# Recognition of an HxlR-type protein by an antibody Fv

The target, a bacterial HxlR-type helix-turn-helix protein: MPTDPPSDISDVSLPARHILAIIGDKWTTIVLYCLSIREHRRLNELQRHIPDISRKMLIQTLRKLERDGLLERTVYHQVPPKTEYRLTNDGRKLREAITWLCEWGAINRELIDRIMKARAT

The starting Fv: VH: QVQLVQSGAEVKKPGASVKVSCKASGYNFTLYAINWMRQAPGQGLEWMGWISKYFNQTTYADKFQGRVTFTLDTSISTAYMELSRLRSDDTAVYYCARIINEFRVLLGLSIWGQGTLVTVSS VL: DVVMTQSPLSLPVTLGQPASISCRSSQSLVNYFGISMLHWYLQKPGQSPQLLIYEASNRASGVPDRFSGSGSGTDFTLKISRVEAEDVGVYYCMQTVGGKHTFGQGTKLEIK

Computed backbone of the complex, before any changes:
Amino acid sequence: MPTDPPSDISDVSLPARHILAIIGDKWTTIVLYCLSIREHRRLNELQRHIPDISRKMLIQTLRKLERDGLLERTVYHQVPPKTEYRLTNDGRKLREAITWLCEWGAINRELIDRIMKARAT
Amino acid sequence: QVQLVQSGAEVKKPGASVKVSCKASGYNFTLYAINWMRQAPGQGLEWMGWISKYFNQTTYADKFQGRVTFTLDTSISTAYMELSRLRSDDTAVYYCARIINEFRVLLGLSIWGQGTLVTVSS
Amino acid sequence: DVVMTQSPLSLPVTLGQPASISCRSSQSLVNYFGISMLHWYLQKPGQSPQLLIYEASNRASGVPDRFSGSGSGTDFTLKISRVEAEDVGVYYCMQTVGGKHTFGQGTKLEIK
């Protein structure tokens, strides 16, 4: 069992680096977290739930998630028109992982705060 | 149909223990946190803690730390709350409640049991 | 502990009129993702509590749209646009931001 770290850590960390790039986007993570409660949400409901996001940024985030295959958009042809967003199966899998991490962090807030305080000194 | 059914009313003497059961049906028991609350006669709701099989974690309100124990029997989808060293001011209706969504512990409580009156008197 | 303070504690309202209940917390209820972890319940006489609003502004399933929640951070409001007889009971706010939940004292809504 080697006592030193691997000589080419980039090969070992490729899946983790890619996952961190996906979930490291603040708005992506927040939108997926909001969808953890209800699978079908309208744009106005998401905007109300996330008051700090601009409408433009919210739309951009939703389009990115749709392009990535993590959610799908349904347009209802009624008066006025209604658009709903829902997670795909892949989106639900990622949401579960993100939800676990977020809630674990919240219930372990004292540990996280202690780590962050130690790092600031 | 999703529901929580609690055990019946109990009368206890000071110093005794009580164990209230909360049987779940209609959903995957292991994926939802169970919270326990109580309400003394004429008083407001008081949170006692929660237990989650999914998170493998139990959290008690500080007031009850050392006197309350939550357990689960997943084979019969039943949660239990045991309160020891009972005092007269532990007289209350005890409620179990389930969180809105699976995989969560920090959210609202959508399904409530019917309540269990525990009376502590000499 | 996070202290939750409701006002008023007693709220007499005429049928058909609006009602407003305030809930204030001793510290921010905003979680890591910017979501306010504040929930509202109604306990009708002789019944178990029922969830009305979760995460400050989301109506629970089956809750009439005359109920709405607003606010963020430390100051929250529950509004009933037109009070009906079935709305009588005690309203509670509850925070879940850090895992040690606390309730407000309750607001008793009565018709008159």

The site is largely helical. It combines hydrophobic surfaces, around Tyr33 and Ile37 and around Trp100, Trp104 and Ile107, with polar groups from His49, Glu96 and Glu103. Structures and binding outcomes alike are computed, not measured.

Antibody residues are marked VH or VL, and unmarked residues belong to the target. Numbering runs sequentially along each chain.

## 1. VH Lys53 and Tyr54, VL Gly99

The first mutant combines VH lysine 53 to serine, VH tyrosine 54 to glutamine and VL glycine 99 to glutamine. The predicted effect is negative. Of the original residues, only VH Tyr54 in CDR-H2 has a steady partner, Trp100. The mutant cannot be placed reliably, so contacts do not explain the result.

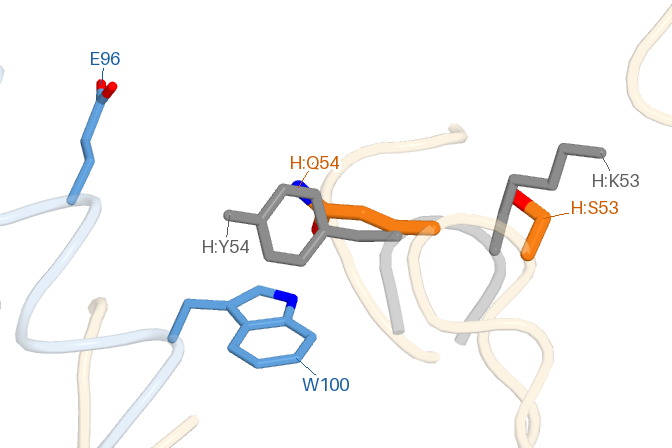
VH tyrosine 54 to glutamine and lysine 53 to serine are overlaid on the earlier pose, with old side chains gray, new ones orange, and target Glu96 and Trp100 blue. These views use one predicted model apiece and draw its polar contacts as dashes; the text follows the consensus of the predictions, so the two can differ.

## 2. VH Trp50 and Val105, VL Ile35

With VH tryptophan 50 to isoleucine, VH valine 105 to arginine and VL isoleucine 35 to histidine, the Fv is expected to be a weaker binder. Originally VH Trp50 rests on Ile107, the VH Val105 backbone hydrogen-bonds to Glu103, and VL Ile35 lies against Tyr33 and His49. Hydrophobic contact may be lost, but the new binding geometry is uncertain.

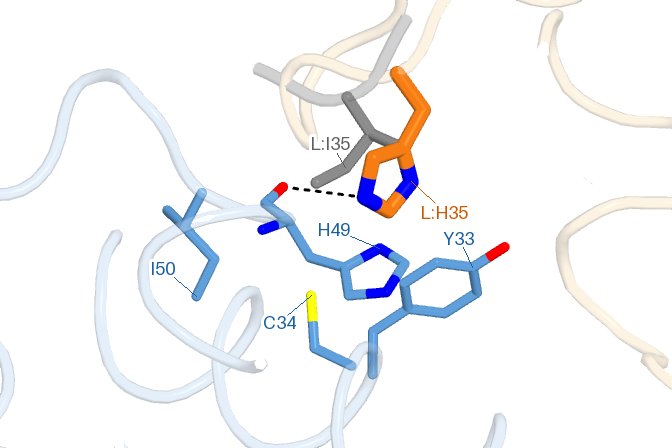
VL isoleucine 35 to histidine is shown beside Tyr33, Cys34 and His49.

## 3. VH Leu106, VL Phe33 and Glu55

Here VH leucine 106 to isoleucine accompanies VL phenylalanine 33 to arginine and VL glutamate 55 to methionine. The modelled interface deteriorates, and the starting design stays. No dependable pose emerges. Arginine may suit the nonpolar patch around Ile30 and Cys102 less well than phenylalanine, and methionine cannot reproduce glutamate's hydrogen bond to His49.

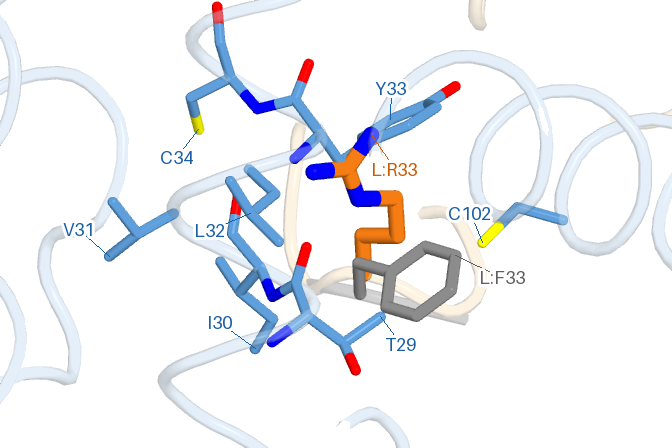
VL phenylalanine 33 to arginine is overlaid on the earlier pose near Ile30, Tyr33 and Cys102.

## 4. VH Tyr54, Ile100 and Glu102, VL Gly99

This mutant carries VH tyrosine 54 to glutamine, VH isoleucine 100 to leucine, VH glutamate 102 to lysine and VL glycine 99 to glutamine. The modelled interface improves, making it the best design so far.

VH Gln54 keeps the contact with Trp100, while the other positions find partners they lacked. In CDR-H3, VH Leu100 reaches Ile37 and VH Lys102 forms a salt bridge with Glu96. In CDR-L3, VL Gln99 lies against Ile107 and hydrogen-bonds to its backbone. VL Phe33 loses Thr29, and VL Ile35 gains Cys34. Reversing the charge opposite Glu96 plausibly helps, although no substitution is tested alone.

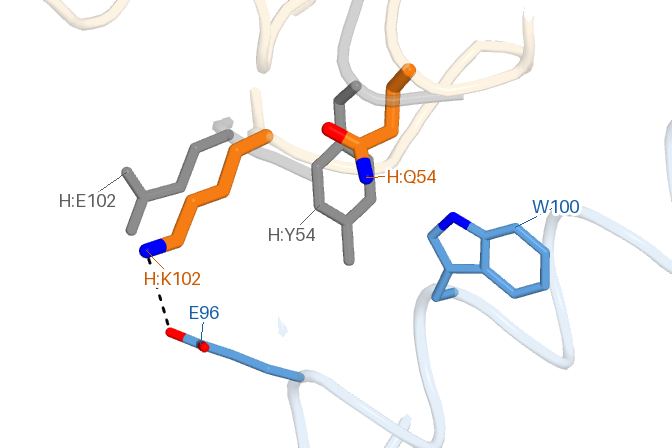
VH tyrosine 54 to glutamine and glutamate 102 to lysine appear with Glu96 and Trp100.

## 5. VH Asn101

Changing VH asparagine 101 to glycine has a positive predicted effect, and the substitution is carried forward. Asparagine leans on Ile37, whereas glycine only grazes it, so the contacts do not explain the gain. Glycine's backbone freedom may let CDR-H3 settle with less strain.

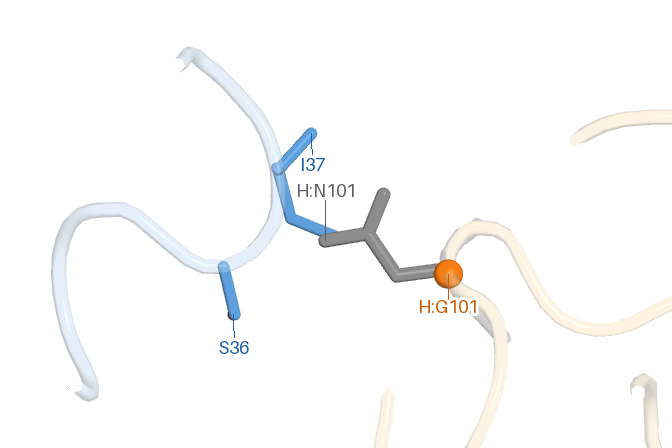
VH asparagine 101 to glycine is shown near Ser36 and Ile37.

## 6. VH Asn28

The predicted effect of VH asparagine 28 to aspartate is neutral, and it is not retained. Neither residue at this CDR-H1 position contacts the target steadily, so the added charge is probably too remote to matter.

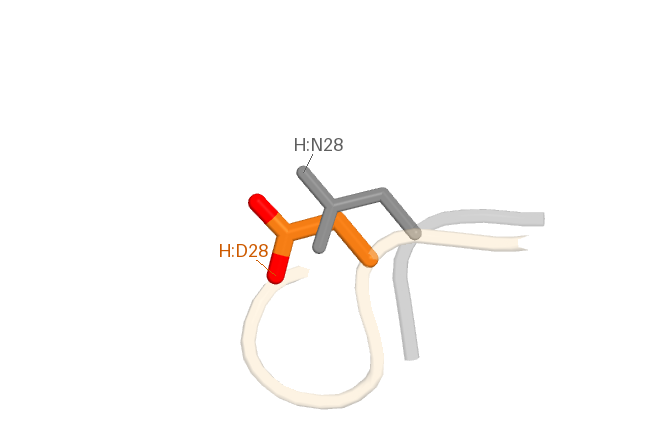
VH asparagine 28 to aspartate is shown with no target residue near enough to draw.

## 7. VH Arg104 and Leu106, VL Ile35 and Glu55

VH arginine 104 to histidine and VH leucine 106 to asparagine join VL isoleucine 35 to aspartate and VL glutamate 55 to tyrosine. This mutant is expected to be a much weaker binder and is discarded.

VH Arg104 in CDR-H3 pairs with Glu103 and hydrogen-bonds to Tyr33 and Ser36. The shorter, mostly neutral histidine still touches Tyr33 but makes none of these bonds. VH Asn106 loses the backbone hydrogen bond to Glu103. VL Asp35 bonds to His49 but abandons Tyr33 and Cys34, while VL Tyr55 leaves His49 for Ile37. The disruption around Glu103 is a likely contributor.

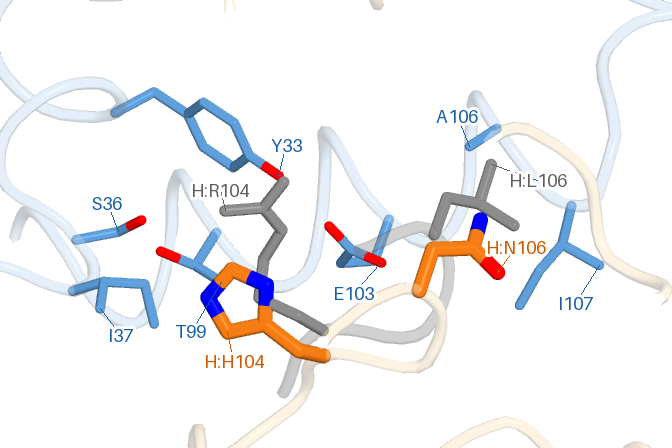
VH arginine 104 to histidine and leucine 106 to asparagine appear with Tyr33, Ser36, Glu103 and Ala106.

## 8. VH Phe55 and Phe103, VL Phe33 and Gly34

The substitutions are VH phenylalanine 55 to glutamine, VH phenylalanine 103 to tyrosine, VL phenylalanine 33 to methionine and VL glycine 34 to phenylalanine. The modelled interface holds about level, and none is kept.

VH Gln55 still covers Trp100, Trp104 and Ile107, trading contact with Glu103 for a hydrogen bond to the Trp100 backbone. VH Tyr103 adds a bond to Glu96. In CDR-L1, VL Met33 retains Ile30 and Cys102, and VL Phe34 reaches Ile30 and Asp52. The new hydrogen bonds may merely repay the cost of removing polar groups from water.

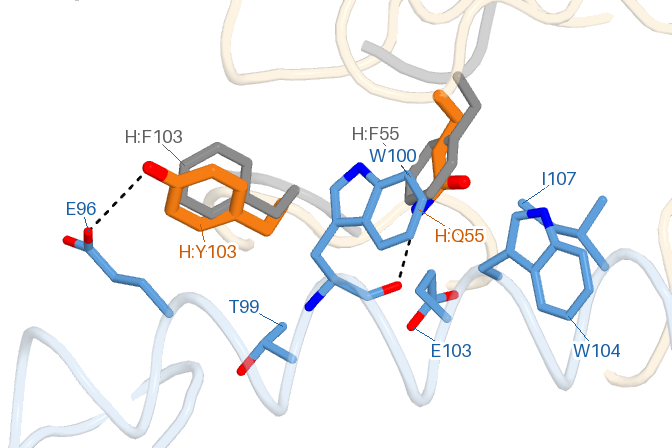
VH phenylalanine 55 to glutamine and phenylalanine 103 to tyrosine are shown with Glu96, Trp100, Trp104 and Ile107.

## 9. VH Gln54 and Leu106, VL Ile35

For VH glutamine 54 to tryptophan, VH leucine 106 to isoleucine and VL isoleucine 35 to leucine together, the predicted effect is negative. Tryptophan engages Trp100 more fully, and VL Leu35 keeps its predecessor's partners. VH Ile106 preserves its backbone bond but shifts its packing from Ala106 to Glu103, while VL Gln99 loses its hydrogen bond to Ile107. These rearrangements may outweigh the added aromatic contact.

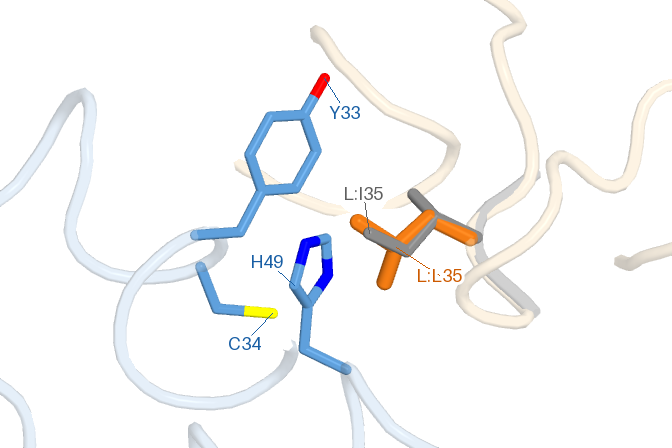
VL isoleucine 35 to leucine appears beside Tyr33, Cys34 and His49.

## 10. VH Leu106

With VH leucine 106 to phenylalanine alone, the Fv is expected to bind about as well, and leucine stays. The backbone bond to Glu103 and the contact with Ala106 survive. The ring reaches Ile107 as VH Val105 loses it, suggesting that one hydrophobic contact simply replaces another.

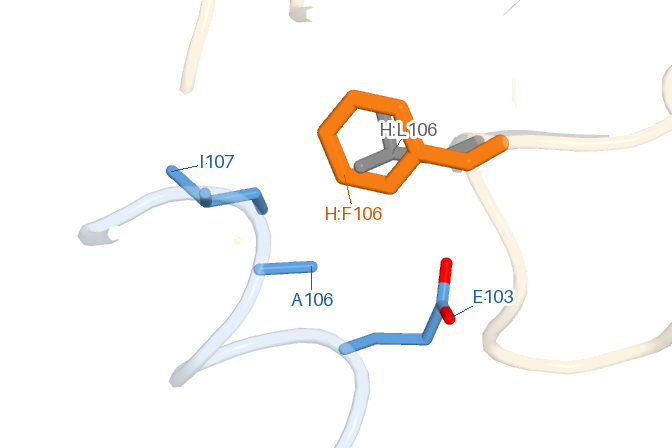
VH leucine 106 to phenylalanine is shown with Glu103, Ala106 and Ile107.

## 11. VH Gln54, Arg104 and Val105, VL Ile35

This mutant combines VH glutamine 54 to methionine, VH arginine 104 to valine, VH valine 105 to asparagine and VL isoleucine 35 to leucine. The modelled interface deteriorates sharply. Without a trustworthy pose, any explanation is tentative. Valine cannot supply arginine's salt bridge or side-chain hydrogen bonds, and asparagine puts a polar group where VH Val105 meets Ile107.

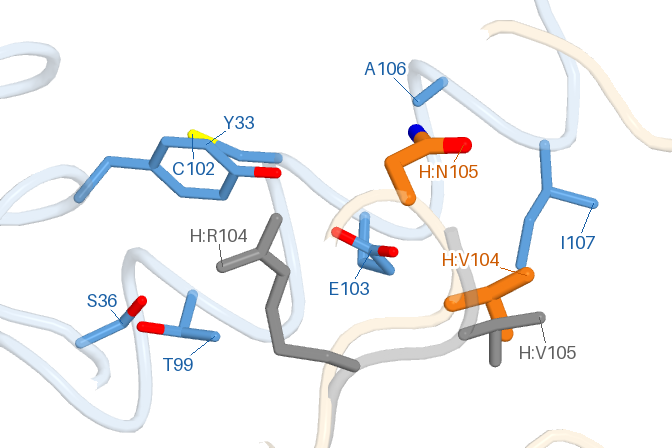
VH arginine 104 to valine and valine 105 to asparagine are overlaid on the earlier pose near Tyr33, Ser36, Glu103 and Ile107.

## 12. VH Phe55 and Phe103, VL Asn58

VH phenylalanine 55 to leucine, VH phenylalanine 103 to valine and VL asparagine 58 to serine are together expected to give a weaker binder. VH Leu55 retains Trp100 but loses Glu103, Trp104 and Ile107, and VH Val103 loses Glu96. In CDR-L2, VL Ser58 hydrogen-bonds to Arg41 but no longer to His49. The smaller side chains appear unable to span their former partners.

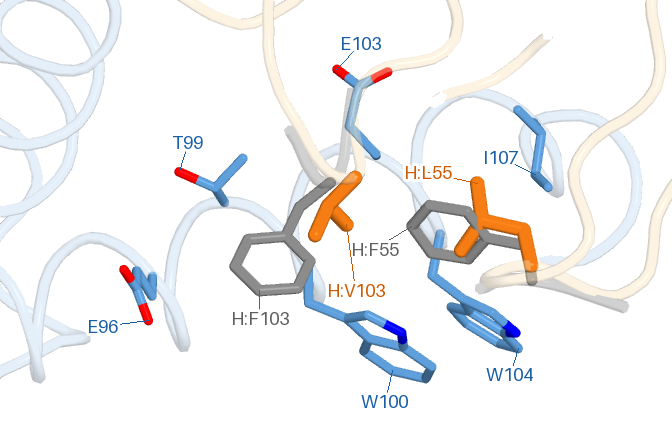
VH phenylalanine 55 to leucine and phenylalanine 103 to valine appear with Glu96, Trp100, Trp104 and Ile107.

## 13. VH Lys53 and Ile99, VL Ser36

With VH lysine 53 to serine, VH isoleucine 99 to asparagine and VL serine 36 to asparagine, the Fv is expected to be a stronger binder and becomes the best design so far.

None of the old residues touches the target steadily, and of the new ones only VL Asn36 in CDR-L1 brushes it, at Pro51. The benefit may be indirect: VH Gln57 gains packing against Ile107, VH Phe103 against Thr99, and VH Arg104 against Ser36 in place of Glu103. Every substitution of the first mutant is now included, which suggests that their effects depend on the surrounding sequence.

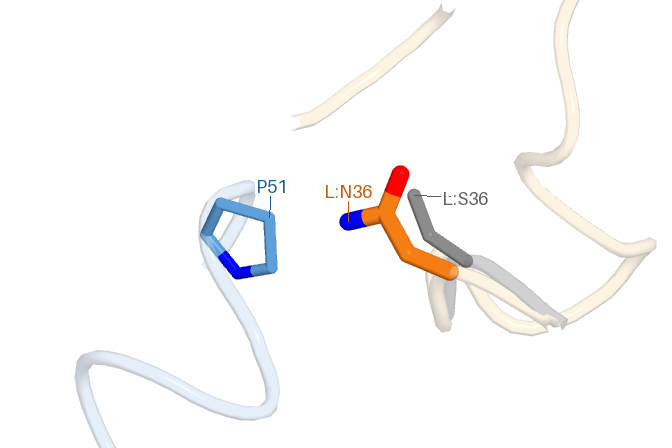
VL serine 36 to asparagine is shown beside Pro51.

## 14. VH Phe55, VL Tyr54 and Asn58

Here VH phenylalanine 55 to tryptophan accompanies VL tyrosine 54 to histidine and VL asparagine 58 to leucine. The predicted effect is strongly negative. Despite its size, VH Trp55 loses Trp104. The framework residue VL His54 only skims Ile37, which tyrosine covers, and VL Leu58 forfeits the hydrogen bonds to Arg41 and His49. The VH Leu106 backbone also releases Glu103, so the damage may have several sources.

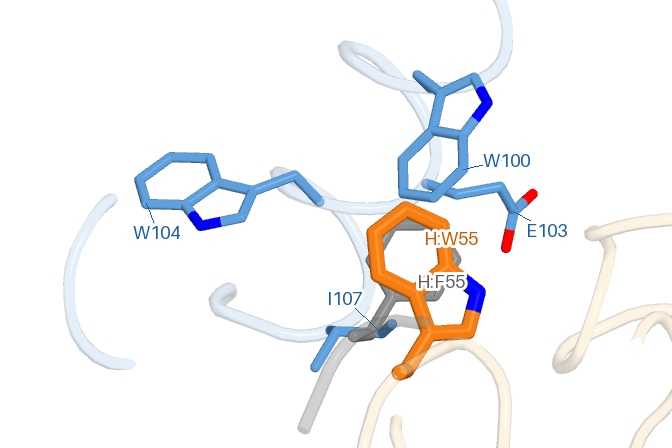
VH phenylalanine 55 to tryptophan appears with Trp100, Glu103, Trp104 and Ile107.

## 15. VH Phe103, VL Phe33 and Gly34

VH phenylalanine 103 to tyrosine, VL phenylalanine 33 to leucine and VL glycine 34 to arginine have a roughly neutral predicted effect and are not adopted. Tyrosine again hydrogen-bonds to Glu96, leucine keeps the ring's partners, and arginine forms a salt bridge with Asp52. VL Tyr32 leaves Ile112 for Cys102, Gly105 and Ala106. Competition from water may limit the value of the new polar contacts.

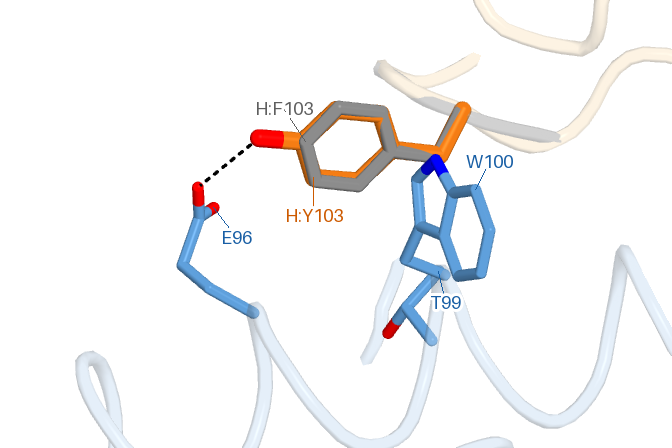
VH phenylalanine 103 to tyrosine is shown with Glu96, Thr99 and Trp100.

## The resulting design and the target's preferences

The best design overall is mutant 13, which inherits the substitutions of mutants 4 and 5: VH: QVQLVQSGAEVKKPGASVKVSCKASGYNFTLYAINWMRQAPGQGLEWMGWISSQFNQTTYADKFQGRVTFTLDTSISTAYMELSRLRSDDTAVYYCARNLGKFRVLLGLSIWGQGTLVTVSS VL: DVVMTQSPLSLPVTLGQPASISCRSSQSLVNYFGINMLHWYLQKPGQSPQLLIYEASNRASGVPDRFSGSGSGTDFTLKISRVEAEDVGVYYCMQTVGQKHTFGQGTKLEIK

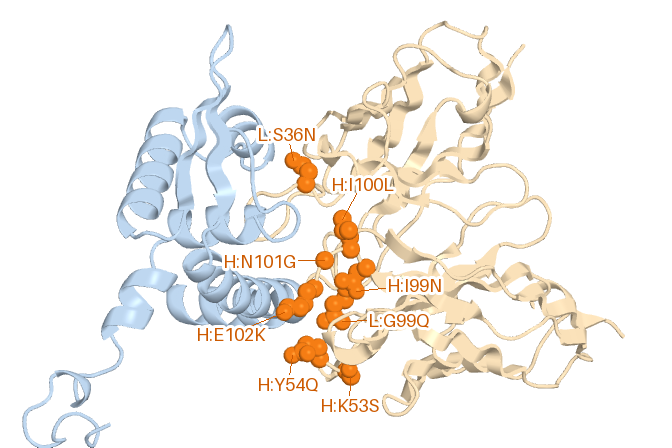
The whole final complex shows the target in pale blue and the Fv in pale orange, with side chains that differ from the start as orange spheres.

This Fv is expected to be a much stronger binder than the starting design, although confidence in its modelled interface is moderate. Most substitutions come in groups, so individual preferences are inferences.

At the centre, the predictions favor arginine at VH 104, linking Tyr33, Ser36 and Glu103, with the backbones of VH 105 and 106 also holding Glu103. Nearby they favor leucine at VH 100 against Ile37, glycine at VH 101 and a positive charge at VH 102 opposite Glu96.

Around this core, they favor hydrophobic cover from VH Trp50, Phe55 and Phe103 and from VL Ile35 and Tyr54. Hydrogen-bonding side chains suit VL 55 and 58, facing His49 and Arg41, and VL 99, facing the Ile107 backbone. There is some latitude: glutamine at VH 55, tyrosine at VH 103, phenylalanine at VH 106, and leucine or methionine at VL 33 all appear in neutral mutants.

The predictions disfavor combinations that remove VH Arg104, put small aliphatic residues at both VH 55 and 103, or strip the hydrogen bonds from His49. Extra contacts do not reliably help, so preserving the network around Glu103 comes first.